# Design review: an antibody Fv against a Chloroflexota glutaredoxin family protein

The starting design is an antibody Fv that sits across a helix and the neighbouring strands of a glutaredoxin family protein from Chloroflexota.

Target sequence: MTVHRVVLYSKPGCHLCEIAYQQLRDLRREFEIAIDEIDITTDDALFKKYFDKIPVLIVDDHTTLAAPIRVEDVRAVLNRR

Starting design: VH: EVQLEQSGAELMKPGASVKISCKATGYTFTDYFIEWIKQRPGHSLEWIGEIPPLRGKAYYNEKVKGKVTFTADASSNTAYMQLSSLTSEDSAVYYCARDGVSDIYWGQGTTLTVSS VL: DIELTQSPATLSVTPGDSVSLSCRASQSVGNLLHWYQQKSHESPRLLIKYATESMSGIPSRFSGSGSGTDFTLSINSVETEDFGVYFCQQIDDSHWTFGGGTKLDIK

Predicted complex (target, then binder):
């Protein structure tokens, strides 16, 4: 089974980021997902890049999904092989 | 082979804190969540929560909120569960498990006895 | 909260008998249900995942069936090493829930 790596750019207090994290937790029922949630407030370059775009998912180092993130779009990306 | 090796049995007094470890071998530690499960003598299994091993939020069962804290150390491939303000209700066997679609692997369990 | 009700609580059988263990969910969980065997002083052993998928190395006499709210673990021709407690587990939503267990006693 392929392990999918998903980076979630987020920050504390971001409600949509919490929803995205929960969607990824729920998708672990169907896919092996390694989740790496990165707080953009810990890095000035990440904050500048993402502060007005979060939540942002980077799936398998090649596909970016940005708000609004629908679970079906994430599932479709995870099904690509 | 995947193995989860837990720390040894603990005998604690009420009011103390304890930290139980779960060392993972045989797979990439940062690829899978670690689950924690409690089993009191003569009772069923109770899910305590989970932690992503690299970064991200630990999730706790609402029934144990404030009692437990999960941590993970990717450099040592070890997950930890800390229990605080121990009472006799905390006496149980505690398991760690690696979640996954293909397989679920369980540690051998850690017996905690809280006795006055 | 999803509740899992297992029945019977205890089942006493003679080796060679065939038995069915029941797990009922308070709401539909689709196929997101697992079965475990736990022997005394051991960690749980995963037998069946996703209601019907037998794990590698599990004897063929074990099988799972059902979906939605009603699930069954069947043991065809029980052997003496099968005694122990059997748990169902749901993994729907954001947490794990376990049933209360069925103790299989060998007469």
């Amino acid at each position: 089974m392929t392990v999918h790596r998903v980076v979630l750019y987020s920050k504390p207090g971001c409600h949509l980021c919490e929803i995205a994290y929960q969607q990824l937790r729920d998708l672990r029922r169907e896919f092996e997902i390694a989740i790496d949630e990165i707080d953009i407030t810990t890095d000035d370059a990440l904050f500048k890049k993402y502060f007005d775009k979060i939540p942002v998912l980077i799936v398998d180092d090649h596909t970016t999904l940005a708000a609004p993130i629908r679970v079906e779009d994430v599932r479709a990306v995870l099904n690509r092989r | 082979e995947v193995q989860l090796e837990q720390s040894g049995a603990e005998l604690m007094k009420p009011g103390a804190s304890v930290k139980i470890s779960c060392k993972a071998t045989g797979y990439t530690f940062t690829d899978y969540f670690i689950e924690w499960i409690k089993q009191r003598p003569g009772h069923s299994l109770e899910w305590i929560g989970e932690i992503p091993p690299l970064r991200g939020k630990a999730y706790y069962n609402e029934k144990v909120k404030g009692k437990v804290t999960f941590t993970a150390d990717a450099s040592s491939n070890t997950a930890y569960m800390q229990l605080s303000s121990l009472t006799s209700e905390d006496s149980a066997v505690y398991y760690c498990a690696r979640d996954g679609v293909s397989d679920i692997y369980w540690g051998q369990g850690t017996t905690l006895t809280v006795s006055s | 909260d999803i509740e899992l009700t297992q029945s019977p609580a205890t089942l006493s059988v003679t080796p060679g008998d065939s038995v069915s263990l029941s797990c009922r969910a308070s709401q539909s969980v689709g196929n997101l249900l697992h079965w475990y065997q736990q022997k005394s002083h051991e960690s749980p052993r995963l037998l069946i995942k996703y209601a019907t998928e037998s794990m590698s190395g599990i004897p063929s006499r074990f099988s799972g069936s059902g979906s939605g709210t009603d699930f069954t673990l069947s043991i065809n021709s029980v052997e003496t090493e099968d005694f122990g407690v059997y748990f169902c587990q749901q993994i729907d939503d954001s947490h794990w829930t376990f049933g209360g267990g069925t103790k299989l006693d060998i007469k």

All interfaces here are modelled, and their effects on binding are predicted rather than measured. Numbering runs sequentially along each chain, and VH or VL marks a binder residue.

At the centre, VH Glu50 forms salt bridges with target Arg25 and Arg28. VH Glu35 and VH Asp99 also pair with Arg28, and VH Phe33 rests against it. Target Arg29 meets VL Leu32, VL Tyr50 and VL Asp92. VH Val101 and VH Ser102 make backbone hydrogen bonds with target Glu32, while VH Asp31 and VH Arg55 pair with target Arg5 and Asp36, respectively, on the strands.

## 1. VH 101 and VL 94

With VH Val101→Ile and VL Ser94→Thr, predicted affinity decreases sharply from the starting design, the first incumbent. The valine nestles against target Met1, Glu30, Phe31 and Glu32, and the serine lies against target Arg25. The variant has no reliable placement. Each swap adds a carbon, so crowding is plausible, but neither can be singled out.

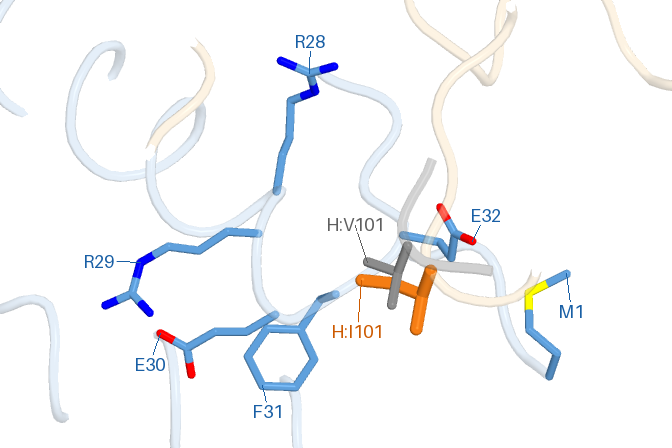
VH Val101→Ile, with the old side chain gray, the new one orange, and target residues including Met1, Glu30, Phe31 and Glu32 blue. Each close-up shows one of several predicted models, with close polar atoms joined by dashes; a bond that most other predictions lack is treated as absent in the text.

## 2. VH 33

VH Phe33→His alone brings a large decrease in predicted affinity. Phenylalanine contacts target Arg28 and Ile35, whereas the histidine variant finds no dependable binding orientation. A smaller, more polar ring is probably a poor partner for isoleucine and the hydrocarbon stem of arginine.

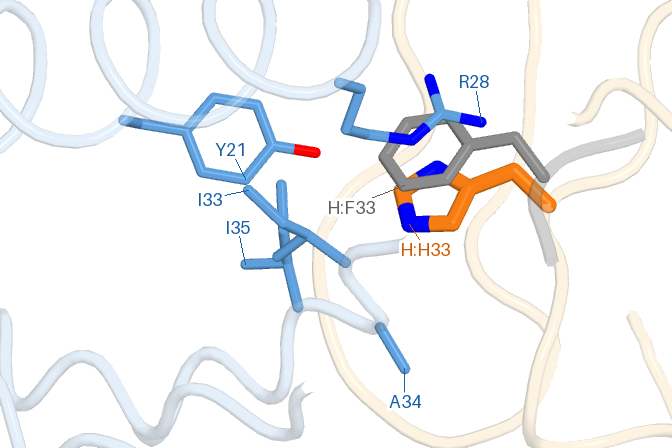
VH Phe33→His near target Tyr21, Arg28 and Ile35.

## 3. VH 55 and VH 57

Combining VH Arg55→Asn with VH Lys57→Arg greatly decreases predicted affinity. In the incumbent, VH Arg55 pairs with target Asp36 and leans on target Ile38, while VH Lys57 contacts target Tyr21. Asparagine cannot supply that salt bridge, a possible cause, though the variant's placement is too uncertain to reveal new contacts.

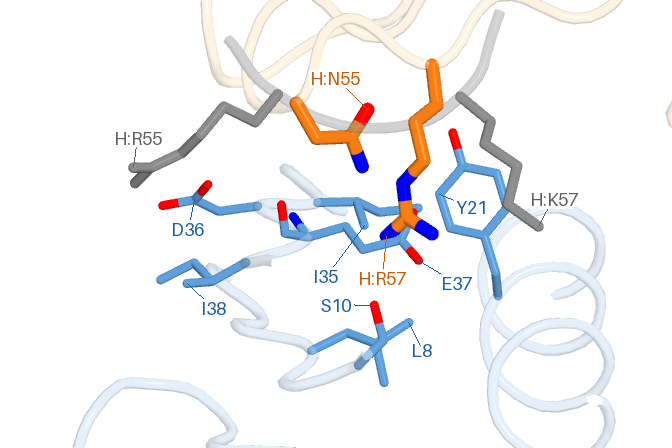
VH Arg55→Asn and VH Lys57→Arg, overlaid on the incumbent's pose near target Tyr21, Asp36, Glu37 and Ile38.

## 4. VH 59 and VH 100

For VH Tyr59→Phe with VH Gly100→Pro, predicted affinity decreases steeply. The tyrosine lies against target Arg25, and the glycine grazes target Glu32. No convincing complex emerges for the variant. Proline may distort CDR-H3, or the lost hydroxyl may matter.

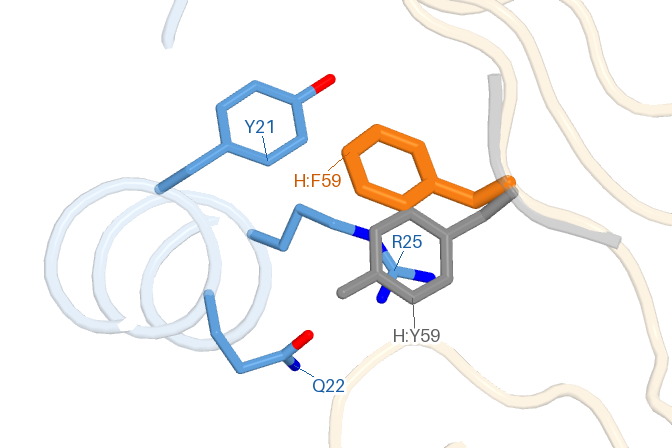
VH Tyr59→Phe, overlaid on the incumbent's pose near target Tyr21, Gln22 and Arg25.

## 5. VL 32

VL Leu32→Phe greatly increases predicted affinity, and this variant becomes the incumbent. Leucine contacts target Arg29, while phenylalanine reaches both Arg29 and Glu30. The broad ring likely covers this end of the helix better, and aromatic faces generally suit arginine.

Packing also appears between VL Ile91 and target Arg29, VH Phe33 and target Arg25, and VH Asp31 and target Ala34. CDR-H2 meanwhile gives up some contact with target Tyr21, Asp36 and Ile38.

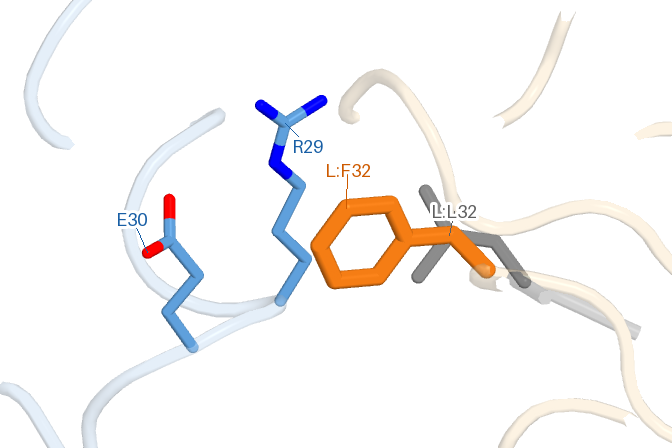
VL Leu32→Phe beside target Arg29 and Glu30.

## 6. VL 50 and VL 93

With VL Tyr50→Lys and VL Asp93→His, predicted affinity increases, and both swaps are carried forward. Lysine only brushes target Arg29, giving up tyrosine's hydrogen bond to its backbone. Histidine hydrogen-bonds to target Asp26, which the aspartate hardly reaches, and VH Tyr32 gains a hydrogen bond to target Glu32. Replacing an acid near another acid plausibly helps, but neither swap is tested alone.

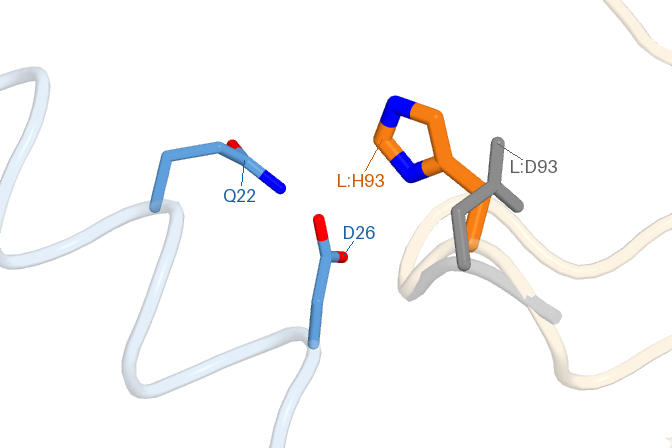
VL Asp93→His beside target Gln22 and Asp26.

## 7. VH 102 and VL 92

VH Ser102→Glu plus VL Asp92→Tyr leaves predicted affinity about level, so the incumbent stays. Glutamate keeps the backbone hydrogen bond with target Glu32 and adds contact with target Met1. Tyrosine trades the salt bridge to target Arg29 for packing, retaining the backbone bond. Elsewhere, VH Asp99 regains its pairing with target Arg28, and VH Tyr32 loses its bond to target Glu32.

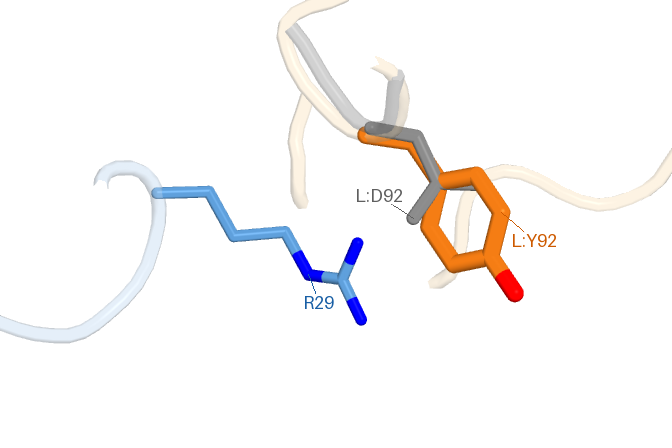
VL Asp92→Tyr beside target Arg29.

## 8. VH 57

On its own, VH Lys57→Arg leaves predicted affinity essentially unchanged and is not kept. Lysine by now only skims target Tyr21. Arginine packs against that residue, makes a backbone hydrogen bond with it, and forms salt bridges with target Glu18 and Glu37. The contacts do not explain the flat outcome. This tolerance suggests that VH Arg55→Asn is the harmful swap in variant 3, although the background differs.

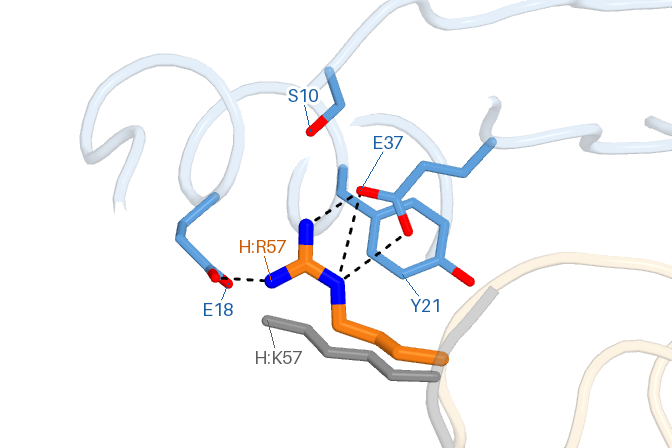
VH Lys57→Arg among target Ser10, Glu18, Tyr21 and Glu37.

## 9. VH 57 and VL 92

When VH Lys57→Arg joins VL Asp92→Tyr, predicted affinity holds steady, and neither is adopted. Arginine again reaches target Glu18, Tyr21 and Glu37, and tyrosine again replaces charge pairing with packing at target Arg29. That arginine seems to accept either kind of partner here.

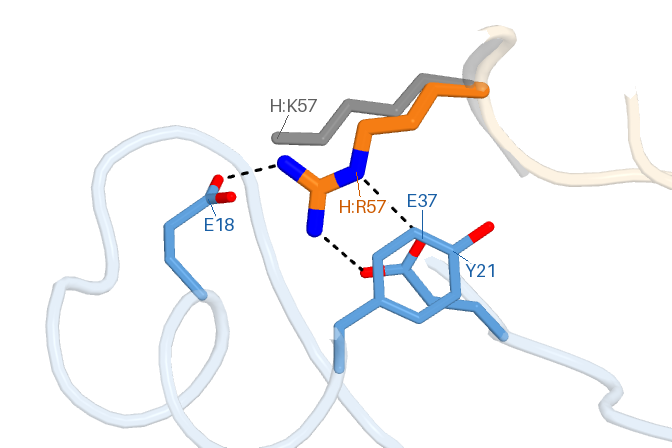
VH Lys57→Arg near target Glu18, Tyr21 and Glu37.

## 10. VH 102

VH Ser102→Glu alone makes no appreciable difference to predicted affinity, and the incumbent stands. The backbone hydrogen bond with target Glu32 survives the change of side chain. The added contact with target Met1 apparently contributes little, perhaps because chain ends tend to be mobile.

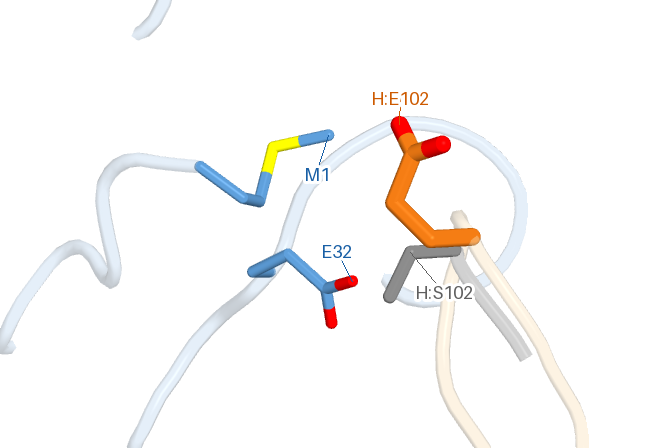
VH Ser102→Glu beside target Met1 and Glu32.

## 11. VH 30 and VH 59

VH Thr30→Leu with VH Tyr59→Met produces a large decrease in predicted affinity. Threonine has no consistent contact, and leucine merely grazes target Ala34. The tyrosine now spans target Tyr21 and Arg25, but methionine holds only Arg25. Among other shifts, VH Phe33 loses target Arg25, and VH Lys57 gains a salt bridge to target Glu37. Losing the ring is a plausible cause, though the swaps are not separated.

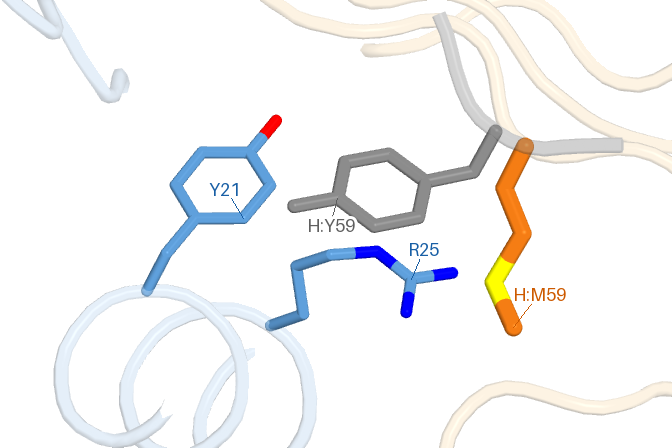
VH Tyr59→Met beside target Tyr21 and Arg25.

## 12. VH 33 and VH 59

Together, VH Phe33→Val and VH Tyr59→His decrease predicted affinity. Valine keeps target Arg28 but loses Arg25 and Ile35. Histidine stays on target Tyr21, leaves Arg25 and hydrogen-bonds to Glu37. VL Phe32 also loses target Glu30. Thinner central packing probably costs more than VH Glu50 recovers through new contacts with target Tyr21 and Arg25.

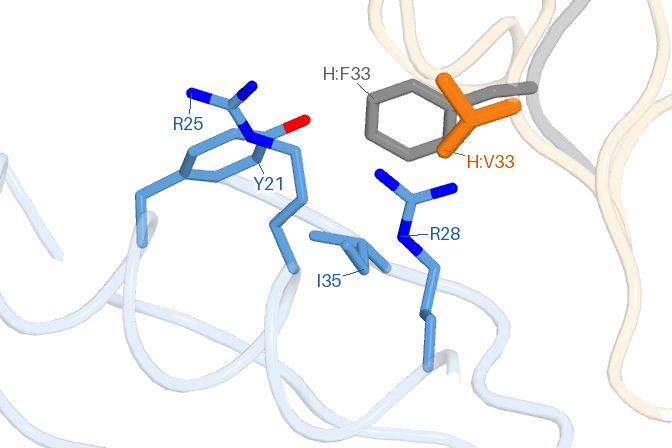
VH Phe33→Val among target Tyr21, Arg25, Arg28 and Ile35.

## 13. VH 50 and VH 100

After VH Glu50→Gly and VH Gly100→Ala, predicted affinity decreases sharply. The glutamate bridges target Arg25 and Arg28, while VH Gly100 scarcely meets target Glu32. The variant cannot be placed with confidence. Removing a central acid is a likely cause, but CDR-H3 may also need its glycine, which variant 4 replaces too.

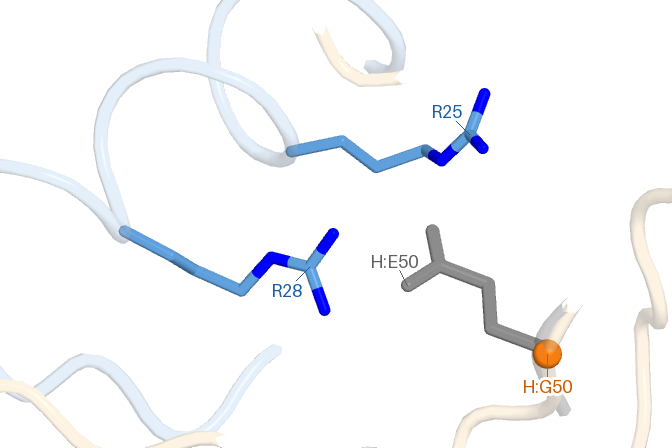
VH Glu50→Gly, overlaid on the incumbent's pose near target Arg25 and Arg28.

## 14. VL 94

The single swap VL Ser94→Asn decreases predicted affinity. In the incumbent, serine hydrogen-bonds to target Gln22 and Asp26, whereas asparagine bonds to target Arg25 and Arg28. VL Asp92 loses its backbone bond with target Arg29 and sits close to the like-charged target Asp26. Although VH Asp99 regains target Arg28, the larger side chain seems to seat CDR-L3 less favorably.

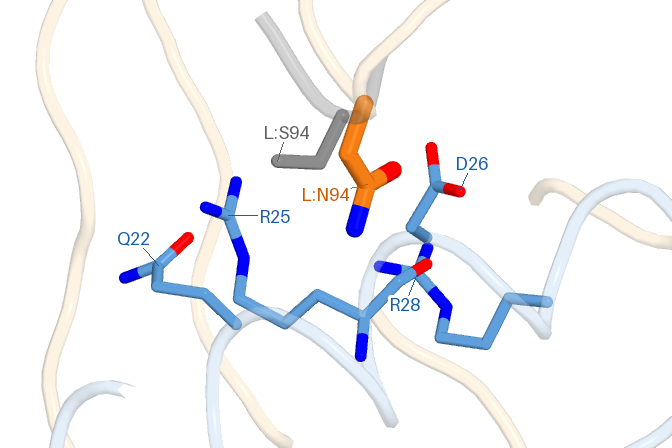
VL Ser94→Asn among target Gln22, Arg25, Asp26 and Arg28.

## 15. VH 33

VH Phe33→Ile decreases predicted affinity by a wide margin. Isoleucine retains target Arg28 but loses Arg25 and Ile35. Despite some new CDR-H2 packing, VH Tyr59 leaves target Arg25 and VL Phe32 leaves target Glu30. Hydrophobicity alone appears insufficient without the ring's reach. The contacts do not settle why variant 12, with valine here and a second swap, suffers less.

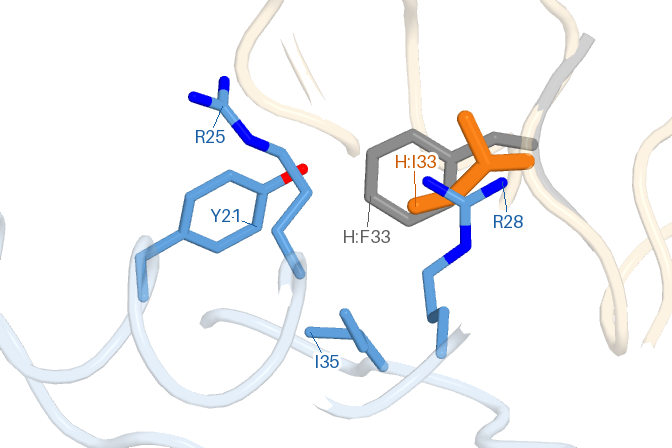
VH Phe33→Ile among target Tyr21, Arg25, Arg28 and Ile35.

## The resulting design

The best design is variant 6, carrying VL Leu32→Phe, VL Tyr50→Lys and VL Asp93→His. Its predicted affinity is far above that of the starting design, and its interface is modelled with confidence.

Final design: VH: EVQLEQSGAELMKPGASVKISCKATGYTFTDYFIEWIKQRPGHSLEWIGEIPPLRGKAYYNEKVKGKVTFTADASSNTAYMQLSSLTSEDSAVYYCARDGVSDIYWGQGTTLTVSS VL: DIELTQSPATLSVTPGDSVSLSCRASQSVGNFLHWYQQKSHESPRLLIKKATESMSGIPSRFSGSGSGTDFTLSINSVETEDFGVYFCQQIDHSHWTFGGGTKLDIK

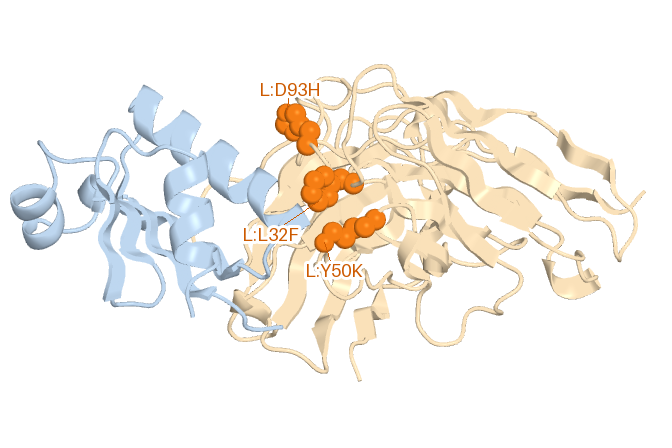
The final complex, with the target pale blue, the binder pale orange, and the side chains changed from the start as orange spheres.

## What this target wants

The predictions favor acids and aromatic rings around the arginines of the target helix. At target Arg25 and Arg28, that means keeping VH Phe33 alongside VH Glu35, VH Glu50 and VH Tyr59. Of these, only the phenylalanine is tested alone, and VH Glu35 is never varied. At target Arg29 and Glu30, VL Phe32 gives the clearest gain. Near target Gln22 and Asp26, the small, polar VL Ser94 is preferred, as is VL His93 when introduced with VL Lys50.

The predictions argue against histidine or branched aliphatic residues at VH 33, and against asparagine at VL 94. On the weaker evidence of paired swaps, they also favor leaving VH Arg55, VH Gly100 and VH Val101 alone. VH 57, VH 102 and VL 92 tolerate the swaps tried, but new salt bridges or packing there bring no clear increase in predicted affinity.